# Mutating a minibinder against the antitoxin HicB

The target is the antitoxin HicB from Micrococcaceae, possibly a single domain of it.

Target sequence: MTKKITVTANRWAHGWELIIDEDKATQVRSLAKAQQQVRDYFDTLEPELDHSDLVVHLVYADVEEELRQAREAQAAARKAEEEAAQKVRAVVAQLRSEGVSLADTAALLEVSKSRIQQLQAA

Starting binder sequence: SNYSLDIDAVRRGDVTRLYLDFEKDGKSLNAMVPGSEKTIEEIKKELKKAILDKAESLTPEEVKKILEEIVKKYPEAKLDPIIIKEINN

The predicted pose of the binder on its target:
């Protein structure tokens, strides 16, 4: 099983602090180097163990809440879009079952007849 | 001329962390010392005095020993493992 460690990344004047806990930290100039730096850190701390398959999960604390909120907003938008599409399909199904022609259904929804056919097939 | 040296500290709440980054002749040294702001500022001052003007004549191993000796004077400070490694292109 791959060993995984969460490391907090904080910006500072010389790049990034990599905080493992209060007493364990290292640094990099670029986060692209963070995986290897943390492995080198543990190779130094625990030289008898193999850390080559250690996986570092980086968390940037300053934006973590904002990123979570953005991801939630994206998920809510996808759900709202799917719900709206389902409601439109239901309206098409009702109009067609009432005998409203394809052309008149398209006119009411302000879309093409081929779009109505797509909505009926879904 | 064949080296880079960074000595600086950052405070986050009640913890201040001193970082030493030294690269010379294909080797790098990375060190971190956590502590109180006052203790870390004293260690930083002492470290700069000991190595800043002499870095061209020092090896990473010698800088490691200098840092270790300085930190010993501050029983409340903890020296994290000092990383020395080869720099490969």
């Amino acid at each position: 099983m791959t060993k995984k460690i969460t490391v907090t990344a904080n910006r500072w004047a010389h790049g990034w602090e990599l905080i493992i806990d209060e007493d364990k930290a290292t640094q990099v100039r670029s986060l692209a180097k963070a995986q290897q730096q943390v492995r080198d850190y543990f190779d130094t701390l625990e030289p008898e163990l193999d850390h080559s398959d250690l996986v570092v999960h980086l968390v940037y604390a300053d934006v973590e809440e904002e990123l979570r909120q953005a991801r939630e907003a994206q998920a809510a938008a996808r759900k709202a879009e799917e719900e709206a599409a389902q409601k439109v399909r239901a309206v098409v199904a009702q109009l067609r079952s009432e005998g409203v022609s394809l052309a008149d259904t398209a006119a009411l929804l302000e879309v093409s007849k081929s779009r109505i056919q797509q909505l009926q097939a879904a | 001329s064949n080296y880079s040296l960074d000595i600086d500290a950052v405070r986050r709440g009640d913890v201040t962390r001193l970082y030493l980054d030294f690269e010379k002749d294909g080797k790098s040294l990375n060190a971190m010392v956590p502590g109180s702001e006052k203790t870390i500022e004293e260690i930083k001052k002492e470290l700069k005095k000991a190595i800043l003007d002499k870095a061209e004549s020092l090896t990473p191993e010698e800088v490691k020993k200098i840092l270790e000796e300085i930190v010993k004077k501050y029983p409340e400070a903890k020296l994290d493992p000092i990383i020395i490694k080869e720099i490969n292109n």

All structures and effects on binding described here are computed predictions, plausible but not measured.

## 1. Arg12His and Ile83Val

This mutant is predicted to weaken binding. Binder Arg12 lies against target Asn10, hydrogen-bonds to the backbone of Arg11 and forms a salt bridge with Glu17. The shorter, mostly neutral histidine manages only a hydrogen bond to Glu17, and binder Arg17 also loses its salt bridge to that glutamate. Val83 preserves the isoleucine's contacts with target Asp40 and Tyr41, so position 12 is the likelier cause. The starting design remains the incumbent, the best design so far.

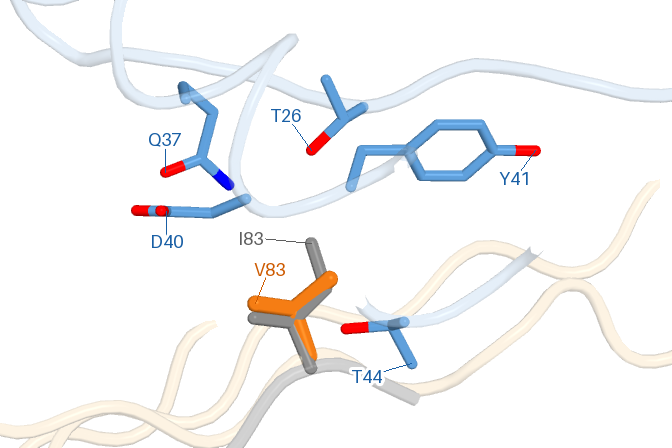
Ile83Val near target Asp40 and Tyr41, with the old side chain in gray, the new one in orange and target residues in blue. These views use one predicted model apiece and draw its polar contacts as dashes; a bond that most other predictions lack is treated as absent in the text.

## 2. Tyr19Ala and Met32Ala

The modelled interface deteriorates sharply, and the binder can no longer be placed reliably. In the incumbent, Tyr19 on the second strand nestles among target Trp12, Glu17, Thr26 and Gln27 and hydrogen-bonds to Glu17. Met32, on the third strand, covers target Lys24 and Ala25. Trimming both to methyl groups presumably removes too much buried surface. The incumbent stays.

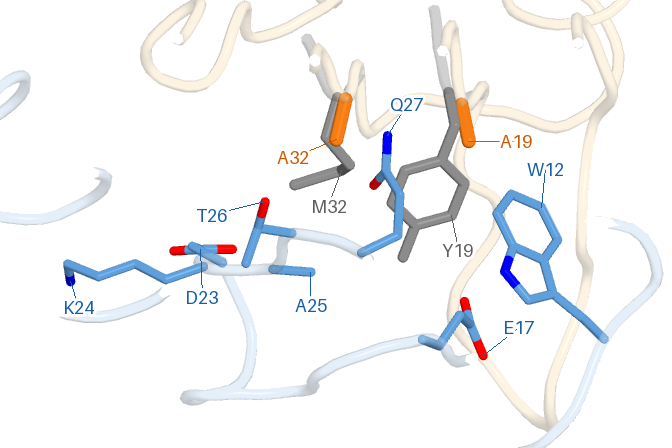
Tyr19Ala and Met32Ala with target Trp12, Glu17, Lys24, Ala25, Thr26 and Gln27.

## 3. Arg17Thr and Pro81Lys

These mutations are predicted to destabilize the complex severely, leaving no dependable binding geometry. Binder Arg17 pairs with target Glu17, leans on Ile19 and hydrogen-bonds to the backbone of Glu22, a span threonine is too short to cover. Binder Pro81, in a loop, sits against Tyr41, Thr44 and Leu45 of a target helix, a largely nonpolar patch that probably suits a charged lysine poorly. Neither mutation is kept.

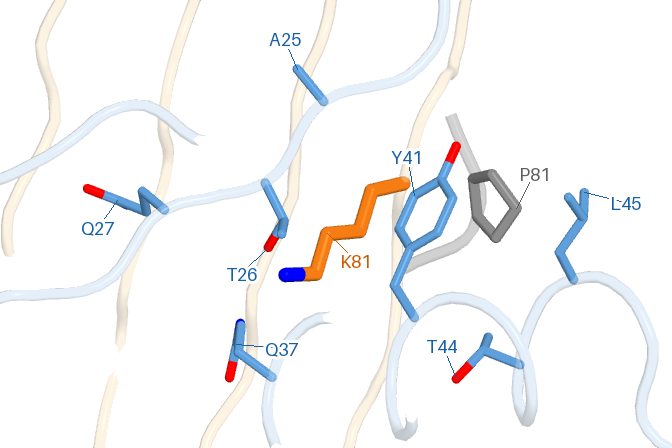
Pro81Lys, laid onto the earlier design's pose, beside target Tyr41, Thr44 and Leu45.

## 4. Ala9Leu, Leu29Tyr and Ile83Phe

Predicted binding weakens. Binder position 9 only grazes target Trp12 and position 29 makes no lasting contact, before or after. On the fourth strand, Phe83 leaves target Asp40 and Tyr41 for Thr44, while binder Pro81 loses Thr44 and Met32 loses target Lys24. The ring may crowd its neighbour, although the other mutations could act through the fold. The incumbent holds.

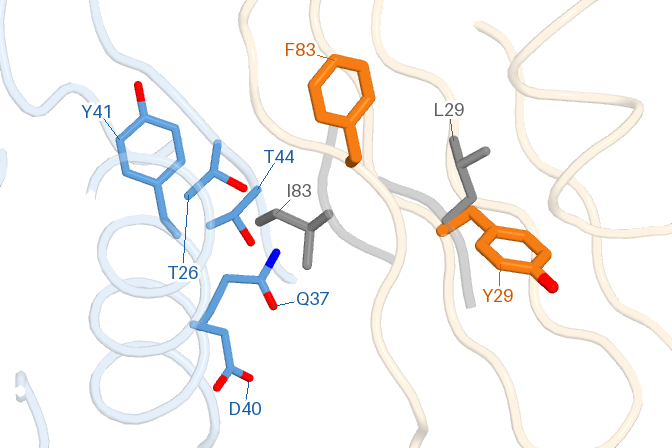
Ile83Phe and Leu29Tyr with target Asp40, Tyr41 and Thr44.

## 5. Arg12Gln and Tyr19Trp

The modelled interface deteriorates greatly, and the binder's position becomes uncertain. Both original residues engage target Glu17. Glutamine lacks the charge for a salt bridge, and tryptophan replaces the hydrogen-bonding hydroxyl with a larger ring system. The combined loss around Glu17 is a plausible cause, and the mutant is dropped.

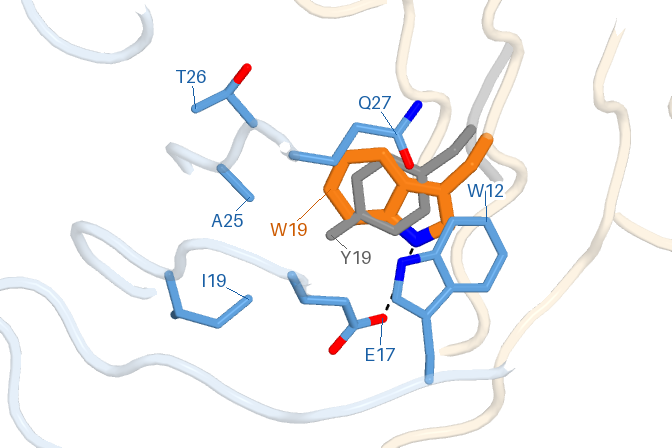
Tyr19Trp among target Trp12, Glu17, Thr26 and Gln27.

## 6. Val15Ile, Tyr19Phe and Lys78Ala

This combination is predicted to weaken binding greatly. Binder Phe19 touches the same target residues as tyrosine but cannot hydrogen-bond to Glu17. Ile15 loses the valine's contact with target Glu22, Ala78 gives up a salt bridge to target Asp23, and binder Asp80 releases the backbone of target Ala25. The hydroxyl may well matter, but these simultaneous losses prevent us from isolating it. The incumbent stays.

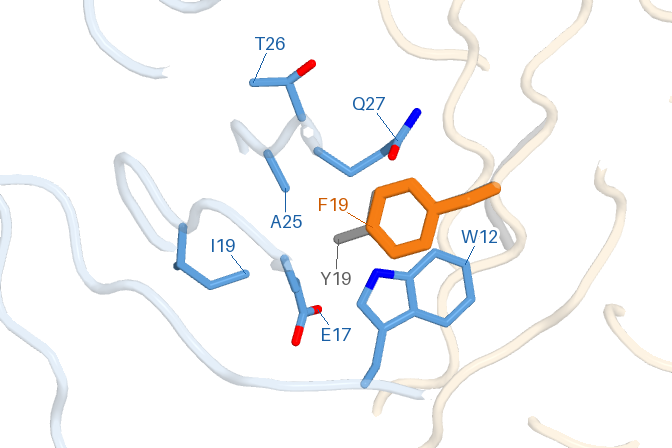
Tyr19Phe among target Trp12, Glu17, Thr26 and Gln27.

## 7. Ile82Leu and Lys85Asn

The complex is predicted to be less stable. Binder position 82 only brushes target Thr44 with either side chain. Lys85, however, hydrogen-bonds to target Gln37 and forms a salt bridge with Asp40, whereas the short, neutral asparagine offers only a hydrogen bond to Asp40. Binder Asp8 also loses target Trp12 and His14, and new hydrogen bonds to target Gln27 apparently do not compensate. Both mutations are discarded.

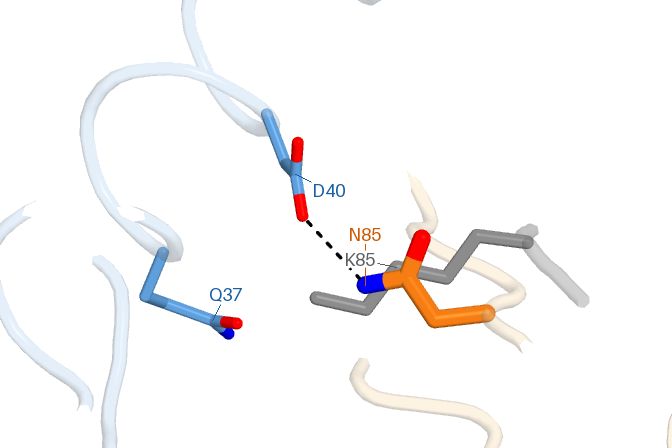
Lys85Asn facing target Gln37 and Asp40.

## 8. Arg17Lys and Tyr19Glu

Predicted binding weakens drastically, with no trustworthy placement of the binder. Lysine keeps the charge of binder Arg17 but lacks its broad hydrogen-bonding guanidinium group. Glutamate at binder position 19 removes the aromatic ring and would bring a negative charge close to target Glu17, where repulsion is likely. The incumbent is retained.

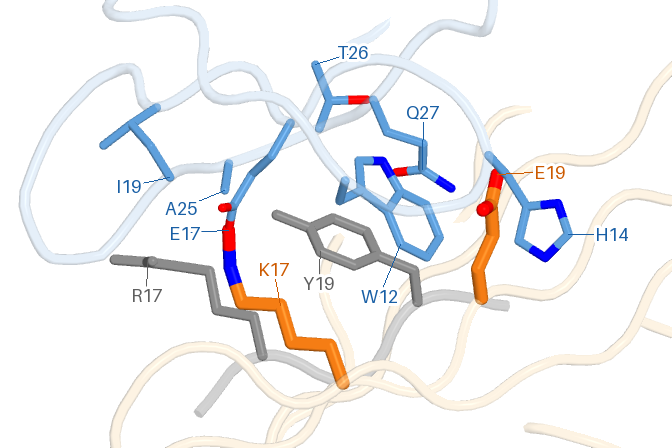
Tyr19Glu and Arg17Lys near target Trp12, Glu17, Ile19, Thr26 and Gln27.

## 9. Arg12Lys and Asp80Ser

Predicted binding is essentially unchanged. Binder Lys12 only skims target Asn10 and makes none of the arginine's polar bonds. In the loop, Ser80 keeps the hydrogen bond to target Tyr41 but loses the one to the Ala25 backbone. New hydrogen bonds from binder Asp21 and the Ala31 backbone to target Gln27 may offset these losses. Neither Arg12 nor Asp80 therefore seems indispensable, but without a gain the incumbent stays.

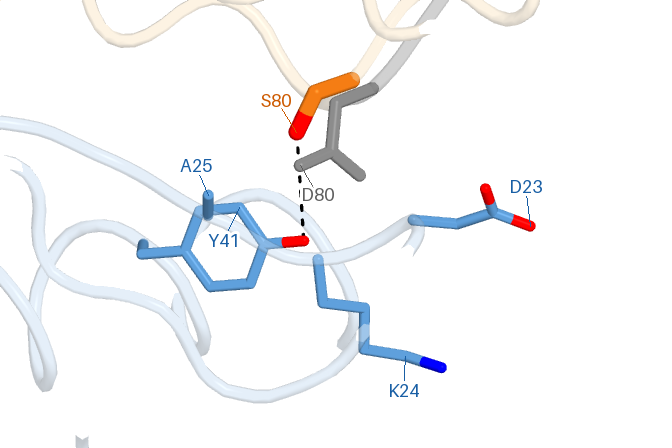
Asp80Ser near target Ala25 and Tyr41.

## 10. Tyr19His, Lys78Glu and Pro81Leu

The mutant is predicted to destabilize the complex markedly, and no reliable arrangement emerges. Histidine at binder position 19 has less reach than tyrosine, Glu78 would put like charges together at target Asp23, and Leu81 gives up proline's rigidity beside the target helix. Any of these could contribute, and none is carried forward.

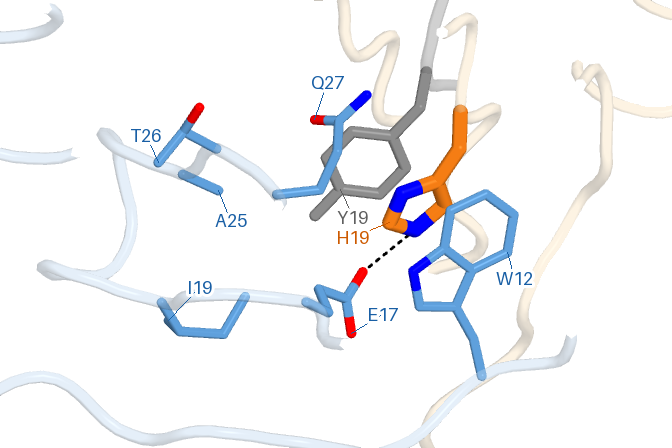
Tyr19His among target Trp12, Glu17, Thr26 and Gln27.

## 11. Val15Ser and Asp80Tyr

Here the modelled interface deteriorates badly, leaving the binder without a well-defined position. Serine removes the nonpolar surface that binder Val15 presents to target Glu22. Binder Asp80 fits close to target Ala25 and Tyr41, where a tyrosine ring may be too bulky. The incumbent stands.

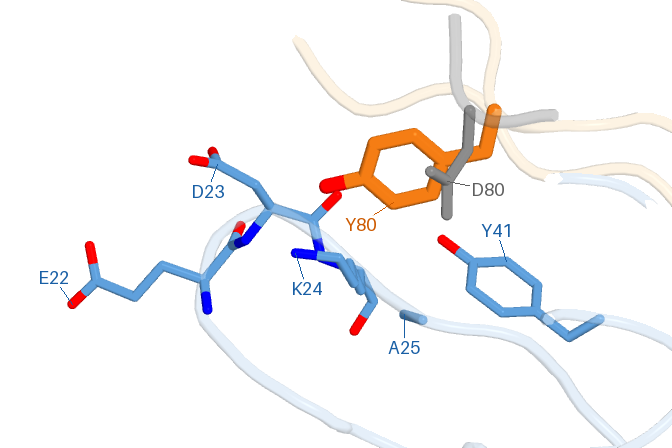
Asp80Tyr near target Glu22, Ala25 and Tyr41.

## 12. Asp6His, Asp8Glu and Asp80Glu

Together these mutations are predicted to weaken binding. On the binder's first strand, His6 trades a salt bridge with target Arg29 for a hydrogen bond to His14, while Glu8 loses His14 and retains only Trp12. Glu80 still hydrogen-bonds to target Tyr41 but no longer to the Ala25 backbone. Both glutamates conserve charge, so their extra length may be the problem. The mutant is set aside.

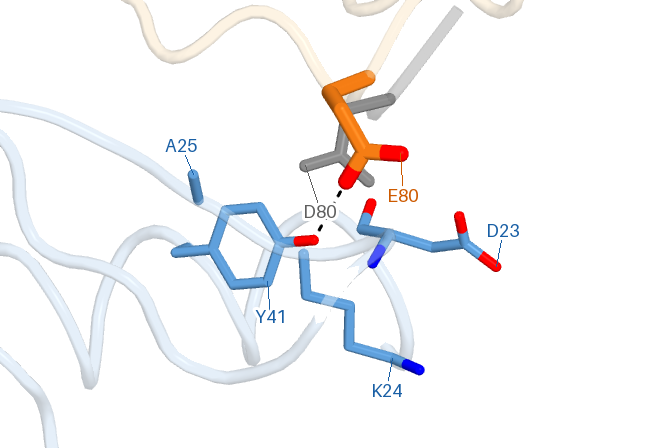
Asp80Glu near target Ala25 and Tyr41.

## 13. Asp6Leu, Asn30Phe and Asn88Asp

The modelled interface neither improves nor deteriorates appreciably. Binder Leu6 exchanges the salt bridge to target Arg29 for contact with the rings of Trp12 and His14. Phe30 rests against target Gln37 instead of hydrogen-bonding to it, and position 88 remains away from the target. Binder Lys78 loses its salt bridge to target Asp23, so gains and losses may cancel. The incumbent is unchanged.

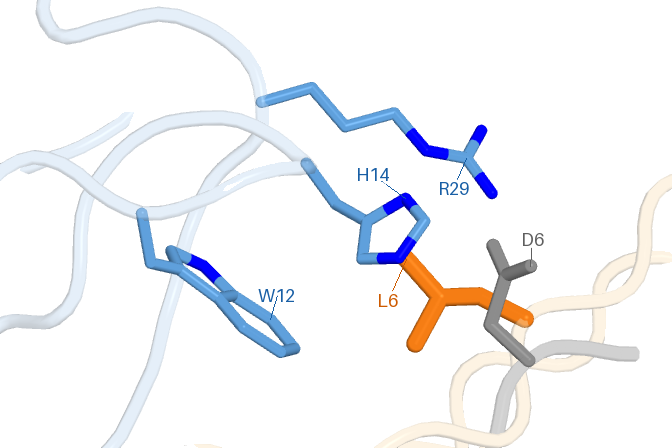
Asp6Leu with target Trp12, His14 and Arg29.

## 14. Asp6Ala, Arg12Asp and Asp80Tyr

A large loss of binding is predicted, and the binder finds no convincing position. Ala6 can neither pair with target Arg29 nor offer much nonpolar surface, and Asp12 would confront target Glu17 with another negative charge. Tyr80 again accompanies a severe decline, consistent with crowding, although it never appears alone. All three mutations are dropped.

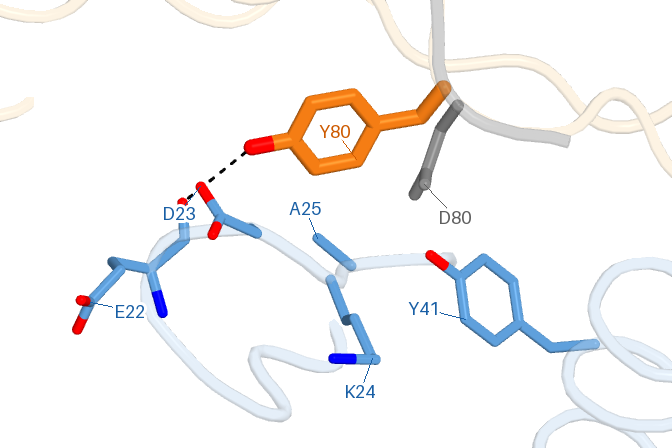
Asp80Tyr beside target Lys24, Ala25 and Tyr41.

## 15. Asp6His and Asp8Phe

This pair is predicted to destabilize the complex. Binder His6 hydrogen-bonds to target Arg29 in place of the salt bridge. Phe8 touches target Trp12 but loses His14, to which the aspartate hydrogen-bonds. Binder Tyr19 also loses Trp12, and binder Arg17 its salt bridge with target Glu17, suggesting that the new ring disturbs the neighbouring strand. The incumbent remains.

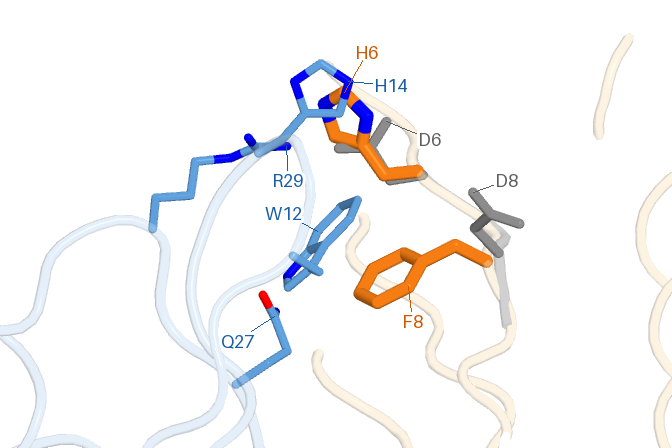
Asp8Phe and Asp6His near target Trp12, His14 and Arg29.

## 16. Asp21Glu, Asn30Phe and Pro34Lys

These mutations are predicted to strengthen binding. Binder Asp21 and Pro34 make only glancing contact with the target. The longer Glu21 reaches a salt bridge with target Arg29, while Lys34, on the third strand, pairs with target Asp23 and hydrogen-bonds to the Glu22 backbone. Phe30 spreads across target Gln27 and Gln37. Since Phe30 also appears in the neutral mutant 13, the new charge pairs are an attractive explanation, though not an isolated one. This mutant becomes the incumbent.

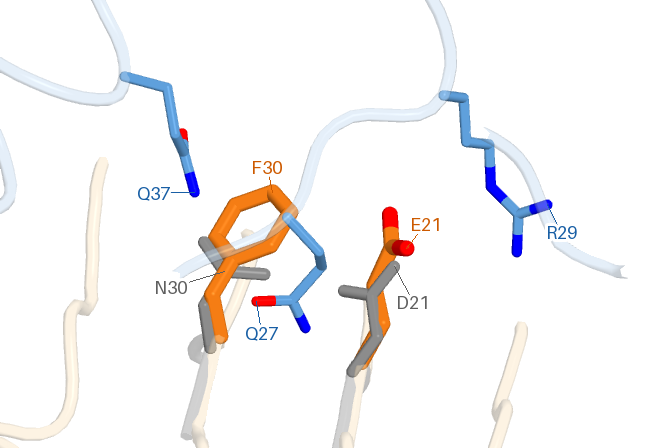
Asn30Phe and Asp21Glu with target Gln27, Arg29 and Gln37.

## 17. Asp6Leu and Asp80Gly

Relative to the new incumbent, the modelled interface improves. Binder Leu6 again leaves target Arg29 to lie against Trp12 and His14, and Glu21 now hydrogen-bonds to target Gln27. Gly80 gives up the aspartate's contacts with target Ala25 and Tyr41. Added nonpolar contact at position 6 or a more accommodating loop could be responsible, but the contacts alone do not settle it. Both mutations are kept.

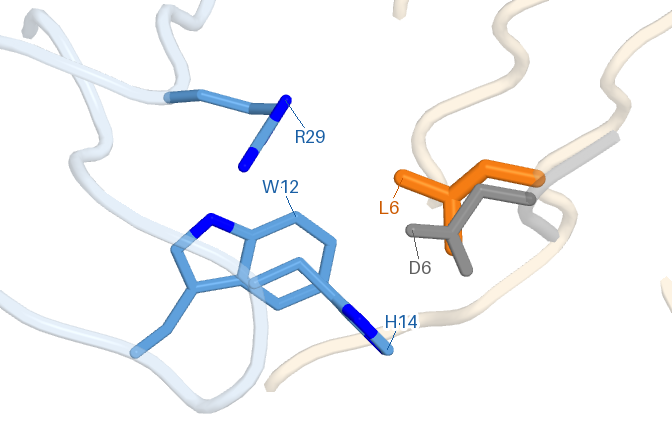
Asp6Leu beside target Trp12, His14 and Arg29.

## The resulting design

Mutant 17 is the best design overall, carrying Asp6Leu, Asp21Glu, Asn30Phe, Pro34Lys and Asp80Gly. It is predicted to bind far better than the starting design, and its interface is modelled with confidence.

Final binder sequence: SNYSLLIDAVRRGDVTRLYLEFEKDGKSLFAMVKGSEKTIEEIKKELKKAILDKAESLTPEEVKKILEEIVKKYPEAKLGPIIIKEINN

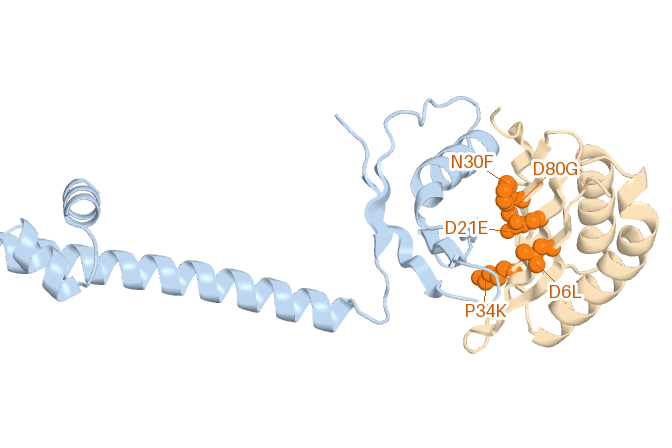
The whole final complex, with the target in pale blue, the binder in pale orange and the side chains that differ from the start as orange spheres.

## What HicB wants from a binder

Because every mutant combines mutations, preferences at single positions remain inferences. The predictions favor tyrosine at binder position 19, with its ring against target Trp12, Thr26 and Gln27 and a hydrogen bond to Glu17. Every mutant replacing it fares far worse. They also favor long, positive side chains facing the target's acids: Arg17 and Arg12 at Glu17, Lys34 and Lys78 at Asp23, and Lys85 at Asp40. Lysine appears tolerable at position 12.

Around these, the predictions favor close-fitting nonpolar residues: binder Leu6 and Val10 on target Trp12, Phe30 across Gln27 and Gln37, Met32 on Ala25, and Pro81 and Ile83 against the helix bearing Tyr41. A short Asp8 suits target His14, Glu21 supplies the reach to hydrogen-bond with Gln27, and position 80 does best when small.

The predictions disfavor negative charges facing target Glu17 or Asp23, larger side chains at binder positions 8, 80 and 83, and replacing Tyr19, Arg17 or Pro81, even with residues that look chemically similar.